Fitting a nanobody to a probable molybdenum cofactor guanylyltransferase

A surface that mixes exposed backbone, polar side chains and scattered hydrophobic groups poses a double problem. A binder must cover the oily patches while replacing the hydrogen bonds that the polar groups made with water. The site considered here, formed by loops, strands and helices of a probable molybdenum cofactor guanylyltransferase from Bacillales, was such a surface. All structures and binding effects below were computed, and none were measured.

Target sequence: MNDKKPGLAGVILAGGESKRFRSSKAFATYNNQYFYESALEALSPYTDQNVIVSQPSLSTRFIKEKGFSIIEDIDPFKGKGPLSGIYAAMKQCPASWYFVLPCDMPRMNAAAAGKLAAQIDRQFDAVIPNVFGRIQPLAGLYHRSTLTQLEEQLSLENYRMIHFLNKINTKYVTEQDLAITEDVFQNVNDQDEYKLLLENNSSST

Starting nanobody: QVQLQESGGGLVQPGGSLRLSCAASGSISGIFVMGWYRQPPGKQREWVATINSIGNTHYADSVKGRFAISRDNAKNTVYLQMNDLKPEDTAVYYCNAIADGRSSWGQGTQVTVSS

Co-folded model of the target and the binder:
């Protein structure tokens, strides 16, 4: 008896340059965890496996634990932004759905991730937050069937997430559907935002 | 920025029909994802139906087979045909549009299903 349904893989986007942050965001800390560890903790209750998409030069900096592997962008689409990372995950990690998170969203948590994963609906190829006036393409779920459109778009050198989302059946879910606060989706893009993150945490206790 | 105006709400008896319209204006790109949401009395806003930029339609389970979303691209208008209306369909109905990664909402139109 096959008691395992097609699974959900976690995809943490930890690559890319950050001139404003001046280092890899994956290894910044919040609440005594690396940002990448916070992303893993948010996804791990729901995923069968997790991959971190990173650069080869950083792979030894991750603390090796059960439940994730490290991959990089793959040819012919290396270094072409988030679409390249999602492509690499879909090519290398067999799953039905891929839960994508950036590592620069340290307040994302397991409760919010669970509510977002619960929004999977067979009518759609993706589940994307439409929250607080904006969509969050890098904090959402993608069905493996979107790989064909992803390849087509990368081949045309179109690296824009919104163009990809417009070509597939995307489910947009609101802050009311998710019952969450805006802080969950807050990115940390530079050292000033990082300071504010740390100060707000300290003052709240 | 996109502005949305809903119309077509009203009072209807159970089993009746209404057609809602949502006209989009302003800074409209050629690509829209448009949908309908509703907020029943004392409850949170919930998704009803979506029509995406490639023309596919999607529905919440509670309205499948009774509601139909459609789009007139020449008028930048989306419609919600609501048939076999039930008291639980009573709500303020909101139009939503996503253009260029930005989300816009209309002010809402009241639908009341009452005997």
């Amino acid at each position: 008896m096959n008691d395992k349904k097609p699974g959900l893989a976690g995809v943490i986007l930890a690559g890319g340059e950050s001139k404003r942050f001046r280092s890899s965001k994956a290894f910044a800390t919040y609440n005594n965890q690396y940002f990448y560890e916070s992303a893993l903790e948010a996804l791990s209750p729901y995923t069968d496996q997790n991959v971190i998409v990173s650069q080869p030069s950083l792979s030894t900096r991750f603390i090796k634990e059960k439940g994730f592997s490290i991959i990089e962008d793959i040819d012919p689409f290396k270094g072409k932004g988030p679409l390249s990372g999602i492509y690499a995950a879909m090519k290398q990690c067999p799953a039905s759905w891929y839960f994508v998170l950036p590592c620069d969203m340290p307040r994302m948590n397991a409760a919010a991730a669970g509510k977002l994963a619960a929004q999977i609906d067979r009518q759609f190829d993706a589940v994307i937050p439409n929250v607080f006036g904006r969509i969050q393409p890098l904090a959402g779920l993608y069905h493996r069937s979107t790989l064909t459109q992803l390849e087509e778009q990368l081949s045309l050198e179109n690296y824009r997430m919104i163009h990809f989302l417009n070509k597939i059946n995307t489910k947009y879910v609101t802050e009311q559907d998710l019952a969450i606060t805006e802080d969950v989706f807050q990115n940390v893009n530079d050292q000033d935002e990082y300071k504010l993150l740390l100060e707000n945490n300290s003052s709240s206790t | 920025q996109v502005q949305l105006q809903e119309s077509g709400g009203g009072l209807v008896q159970p089993g009746g029909s209404l057609r809602l319209s949502c006209a989009a204006s302003g800074s409209i790109s050629g690509i829209f994802v448009m949908g309908w949401y509703r907020q029943p009395p004392g409850k949170q806003r919930e998704w009803v139906a979506t029509i995406n930029s490639i023309g596919n339609t999607h529905y919440a389970d509670s309205v499948k087979g009774r509601f139909a979303i459609s789009r007139d691209n020449a008028k930048n208008t989306v419609y919600l045909q609501m048939n076999d209306l039930k008291p639980e369909d009573t709500a303020v109905y909101y139009c939503n549009a996503i253009a260029d990664g930005r989300s816009s909402w209309g002010q809402g139109t009241q639908v009341t299903v009452s005997s």

Numbering runs sequentially along each chain and follows no antibody scheme. In the starting model, the nanobody's CDR3 lay along target residues N130, G133 to I135 and R160. CDR1 reached the target's Y172, CDR2 met Q123, F124, N166 and N169, and the framework touched F124, Y172, T174 and Q176. Each step mutated the incumbent, meaning the best design so far, and was compared with it.

The first step was G101E in CDR3, where the glycine made a backbone-to-backbone hydrogen bond with target I135. Predicted binding was much stronger, and the variant became the incumbent. Glutamate kept that bond and laid its side chain against target I135 and P137. Elsewhere, binder F32 gained contact with target H163 and binder N52 bonded to the backbone of target N166, while binder N56 lost its bond to target N169 and binder I98 lost contact with target N130. No salt bridge appeared, so the benefit probably came from covering nonpolar surface with glutamate's methylene groups, or from stiffening the loop.

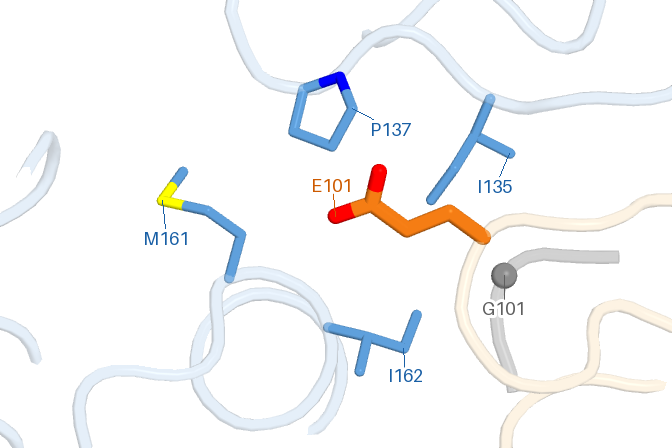
G101E beside target I135, P137, M161 and I162, with the old side chain gray, the new one orange and target residues blue, as in all close-ups. Each close-up shows one of several predicted models, with close polar atoms joined by dashes; the text counts only contacts that most of the models share.

Step two combined E101W+S103V in CDR3. The glutamate rested on target I135 and P137, while the serine hydrogen-bonded to target N130, lay against G133 and paired with its backbone. The variant came out far behind in the prediction and could not be placed reliably on the target. Tryptophan may have been too bulky, and valine had no hydroxyl to offer N130, but the two effects could not be separated.

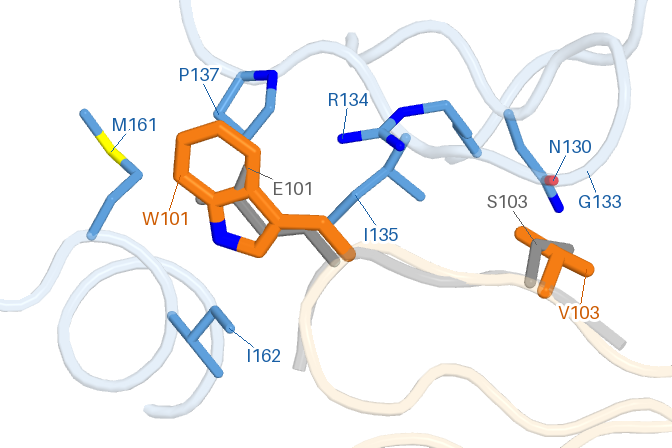
E101W+S103V with target N130, G133, R134, I135, P137, M161 and I162.

In step three, V33M+D100F replaced a CDR1 valine that touched target Y172 and a CDR3 aspartate that formed a salt bridge with target R160. Predicted binding weakened sharply, and the model gave no dependable arrangement of the complex. Phenylalanine could not supply a countercharge for R160, and methionine may have fitted poorly against the tyrosine ring. Either or both could have been responsible.

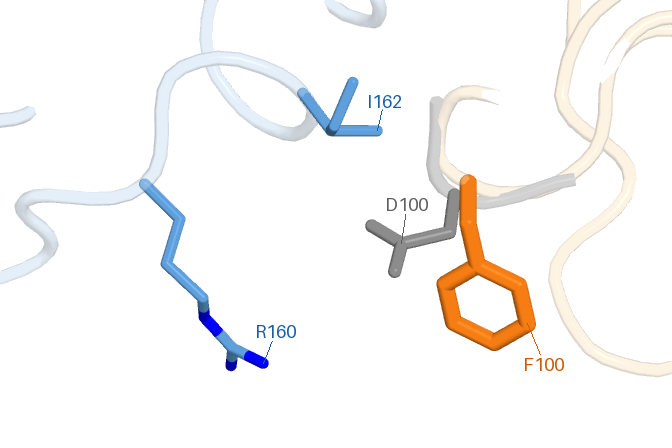
D100F with target R160 and I162.

Step four was I54A, which shortened a CDR2 isoleucine that only grazed target N166. This design came out behind in the prediction and was dropped. Alanine made no persistent contact with the target. The loss of so marginal a contact did little to explain the result.

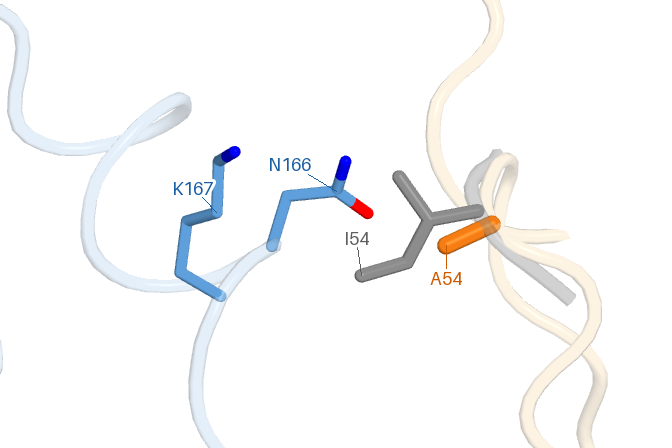
I54A with target N166 and K167.

Step five, S103M, exchanged the serine that engaged target N130 and G133 for a long, nonpolar side chain. The mutation was predicted to weaken binding greatly, and no trustworthy binding geometry emerged. Because it came alone, it showed that position 103 was sensitive in its own right. Methionine probably needed more room than the serine had occupied, and it could not replace the hydroxyl.

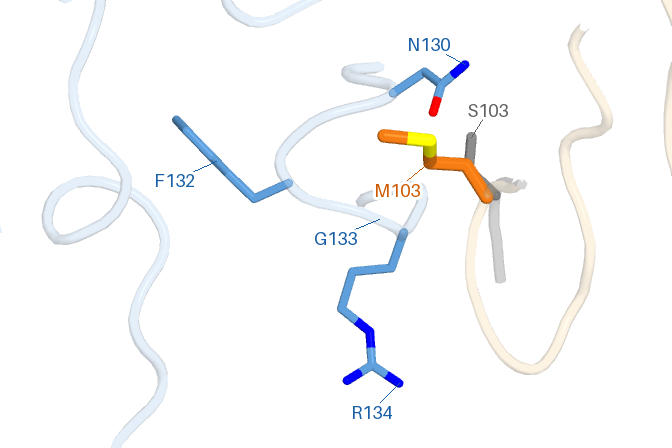
S103M laid onto the earlier design's pose, with target N130, F132, G133 and R134.

Step six introduced N52F+S103F. The CDR2 asparagine had bonded to the backbone of target N166, and the serine to target N130 and G133. Predicted binding was far weaker, with the nanobody's position left uncertain. Both mutations put an aromatic ring where a small polar group had been, which could have crowded the interface and stranded hydrogen-bonding partners. Given the sensitivity of position 103, little could be concluded about position 52.

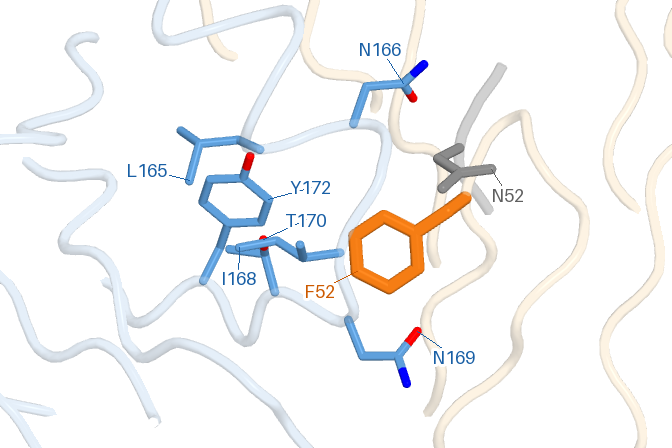
N52F with target L165, N166, I168, N169, T170 and Y172.

Step seven paired I54A+H58N in CDR2. The isoleucine brushed target N166, while the histidine touched target F124 and N169 and hydrogen-bonded to the latter. The pair came out ahead in the prediction, and both mutations entered the incumbent. Alanine again had no lasting contact. Asparagine kept the F124 contact and the hydrogen bond but no longer pressed against N169. Since I54A alone had fallen behind, the comparison pointed to H58N, at least alongside A54. The smaller amide may have made the same bond with less crowding.

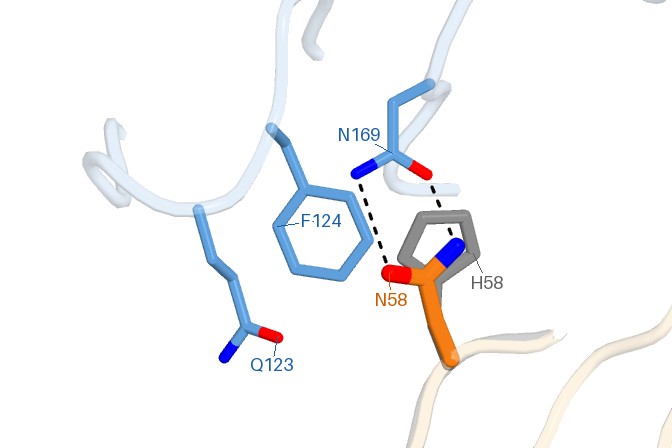
H58N with target Q123, F124 and N169.

In step eight, S103D put a carboxylate in place of the hydroxyl beside target N130 and G133. Predicted binding fell steeply, and the model did not settle on a credible complex. Polarity alone was evidently insufficient. Aspartate is larger than serine, its side chain cannot donate a hydrogen bond, and its charge would probably have been costly to strip of water here.

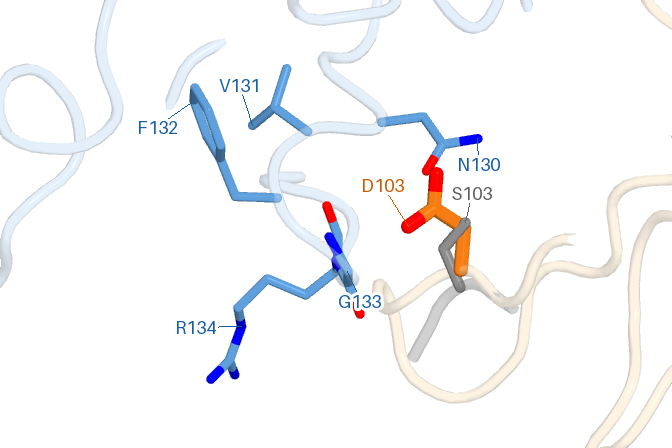
S103D laid onto the earlier design's pose, with target N130, V131, F132, G133 and R134.

Step nine was I98P, at a CDR3 isoleucine that spanned target I135 and Y172. The variant finished far behind in the prediction and had no reliable docked position. Proline offers less reach for covering these hydrophobic groups. It also removes a backbone NH and restricts the chain, so it may have distorted CDR3 as well.

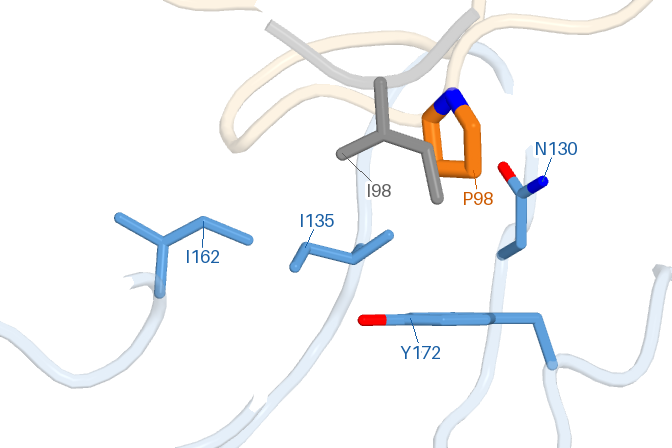
I98P laid onto the earlier design's pose, with target N130, I135, I162 and Y172.

Step ten, N96D, changed a CDR3 asparagine that hydrogen-bonded to target N130. This was predicted to weaken binding by a wide margin. The aspartate lost the bond and kept only a glancing contact with N130. Binder S103 also lost its close fit against target G133, while binder R102 came to rest against the like-charged target R134. Asparagine and aspartate have nearly the same shape, so the likely cause was the exchange of a neutral hydrogen-bond donor for a charged acceptor.

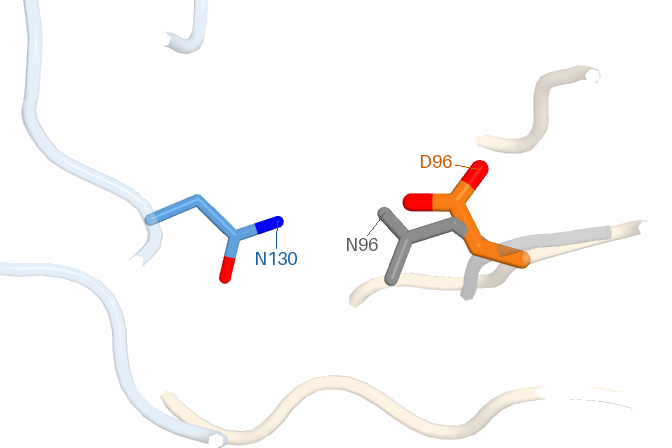
N96D with target N130.

Step eleven was S103T, which added a methyl group to the serine bound to target N130 and G133. Predicted binding was much weaker. Yet threonine kept the serine's hydrogen bonds, added another to the G133 backbone, and lay against target N130, G133 and R134. These contacts did not explain the loss. One possibility, consistent with the other substitutions here, was that anything larger than serine strained the fit. A richer set of contacts did not guarantee a better prediction.

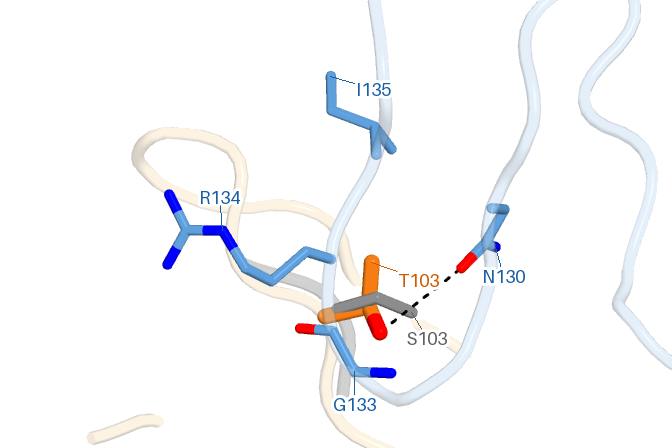
S103T with target N130, G133, R134 and I135.

Step twelve joined N58H+E101D. The asparagine touched target F124 and bonded to N169, and the glutamate lay on target I135 and P137 while pairing with the I135 backbone. The variant came out far behind in the prediction, with no well-defined placement. It differed from the step four design only by E101D, and that design had suffered less, which implicated the aspartate. Glycine had been tolerated here, so shortness was unlikely to be the whole reason. Aspartate may have held its charge too near the nonpolar patch and the paired backbones.

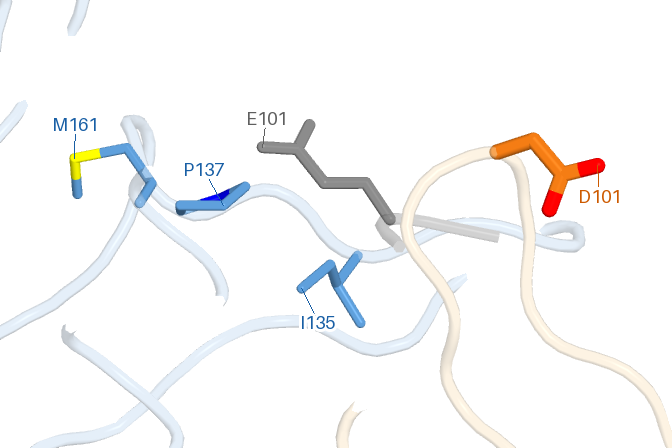
E101D laid onto the earlier design's pose, with target I135, P137 and M161.

Step thirteen returned to S103M, now in the incumbent carrying A54 and N58, where the serine still engaged target N130 and G133. Predicted binding was again far weaker, and the binding mode was unresolved. The CDR2 changes had apparently done nothing to make room for methionine in CDR3.

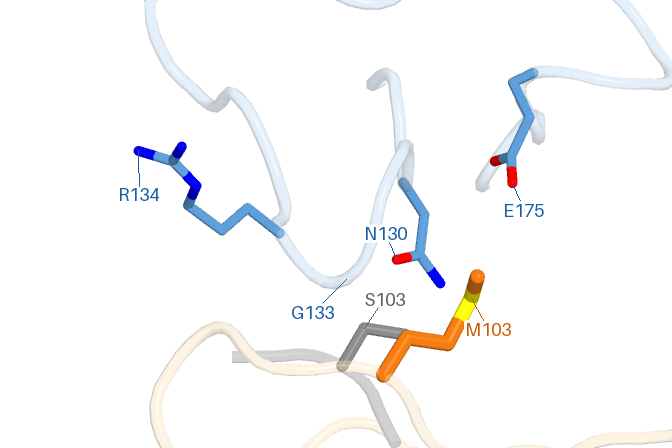
S103M with target N130, G133, R134 and E175.

In step fourteen, N96T+I98R altered the asparagine bonded to target N130 and the isoleucine covering target I135 and Y172. The pair was predicted to weaken binding severely, and no convincing complex was obtained. Threonine may have been too short to reach N130, while arginine brought a charge to a hydrophobic contact. Neither was tested alone, so the blame could not be divided.

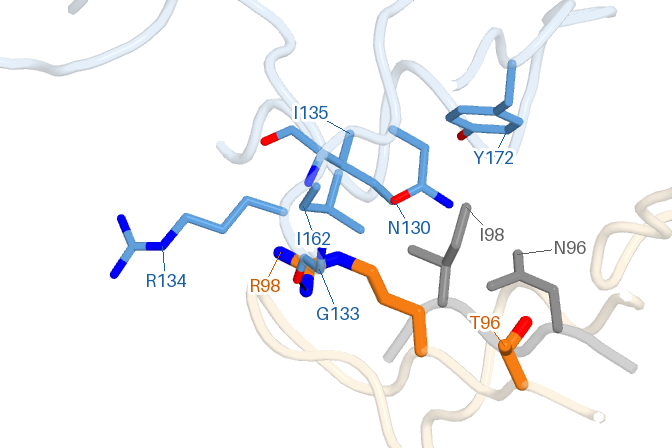
N96T+I98R with target N130, G133, R134, I135, I162 and Y172.

Step fifteen was F32L in CDR1, where the phenylalanine lay across target I162, H163 and N166. The variant came out a long way behind in the prediction. Leucine retained the contacts with I162 and N166 but lost H163. This suggested that hydrophobicity was not enough, and that the broad, flat ring was needed to span this face of the helix.

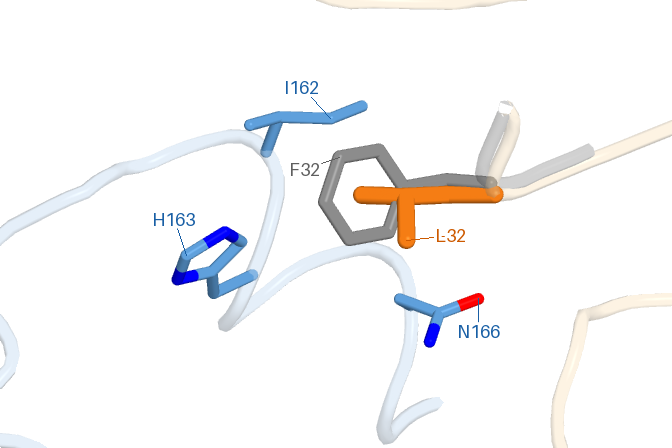
F32L with target I162, H163 and N166.

Step sixteen, N56R, changed a CDR2 asparagine that by then had no stable contact with the target. Predicted binding was stronger, and the variant became the incumbent. Arginine rested against target N169 without forming a salt bridge. Its length probably let it recover a contact that this position had lost in step one.

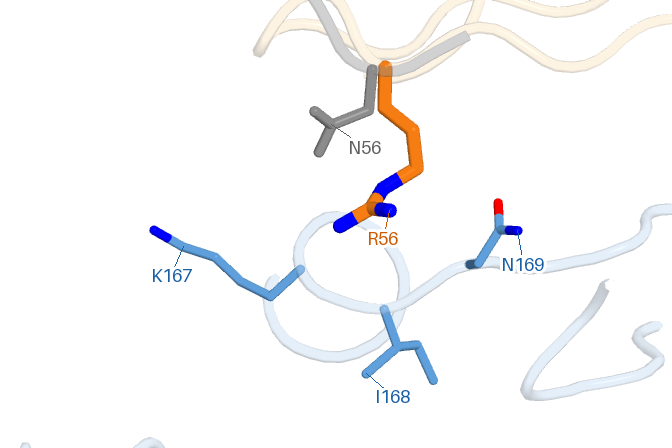
N56R with target K167, I168 and N169.

The best design overall carried I54A+N56R+H58N+G101E. It came out far ahead of the starting nanobody in the prediction, and its interface was modelled with confidence.

Final nanobody: QVQLQESGGGLVQPGGSLRLSCAASGSISGIFVMGWYRQPPGKQREWVATINSAGRTNYADSVKGRFAISRDNAKNTVYLQMNDLKPEDTAVYYCNAIADERSSWGQGTQVTVSS

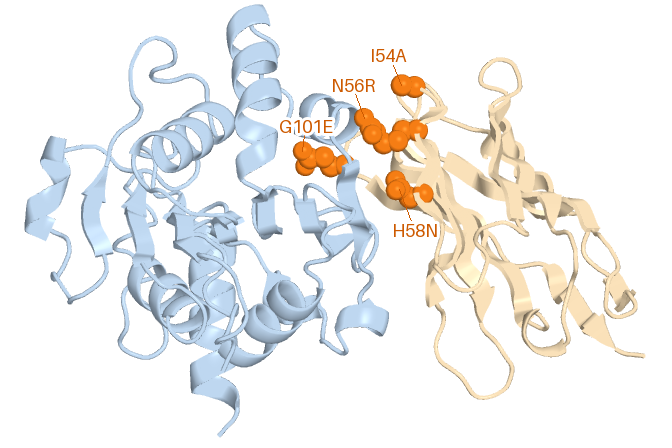
The whole final complex, with the target pale blue, the binder pale orange and the side chains that differ from the start shown as orange spheres.

The predictions favored a closely fitted CDR3. Serine at binder position 103 and a neutral amide at 96 served target N130, the backbones of 101 and 103 paired with target I135 and G133, and isoleucine at 98 covered target I135 and Y172. At 101, glutamate was favored, probably for its reach over target I135 and P137. Outside CDR3, the predictions favored an aromatic ring at 32 against the target helix, asparagine at 58 beside target F124 and N169, and a long arginine at 56.

The D100 salt bridge to target R160, V33 on target Y172 and N52 at target N166 persisted, although none was tested alone. Framework residues Y37, R45, W47, K64 and W105 completed the modelled interface against target Q123, F124, T174 and Q176. The changes to avoid, on these predictions, were anything larger than serine at 103, aspartate at 96 or 101, proline at 98 and leucine at 32.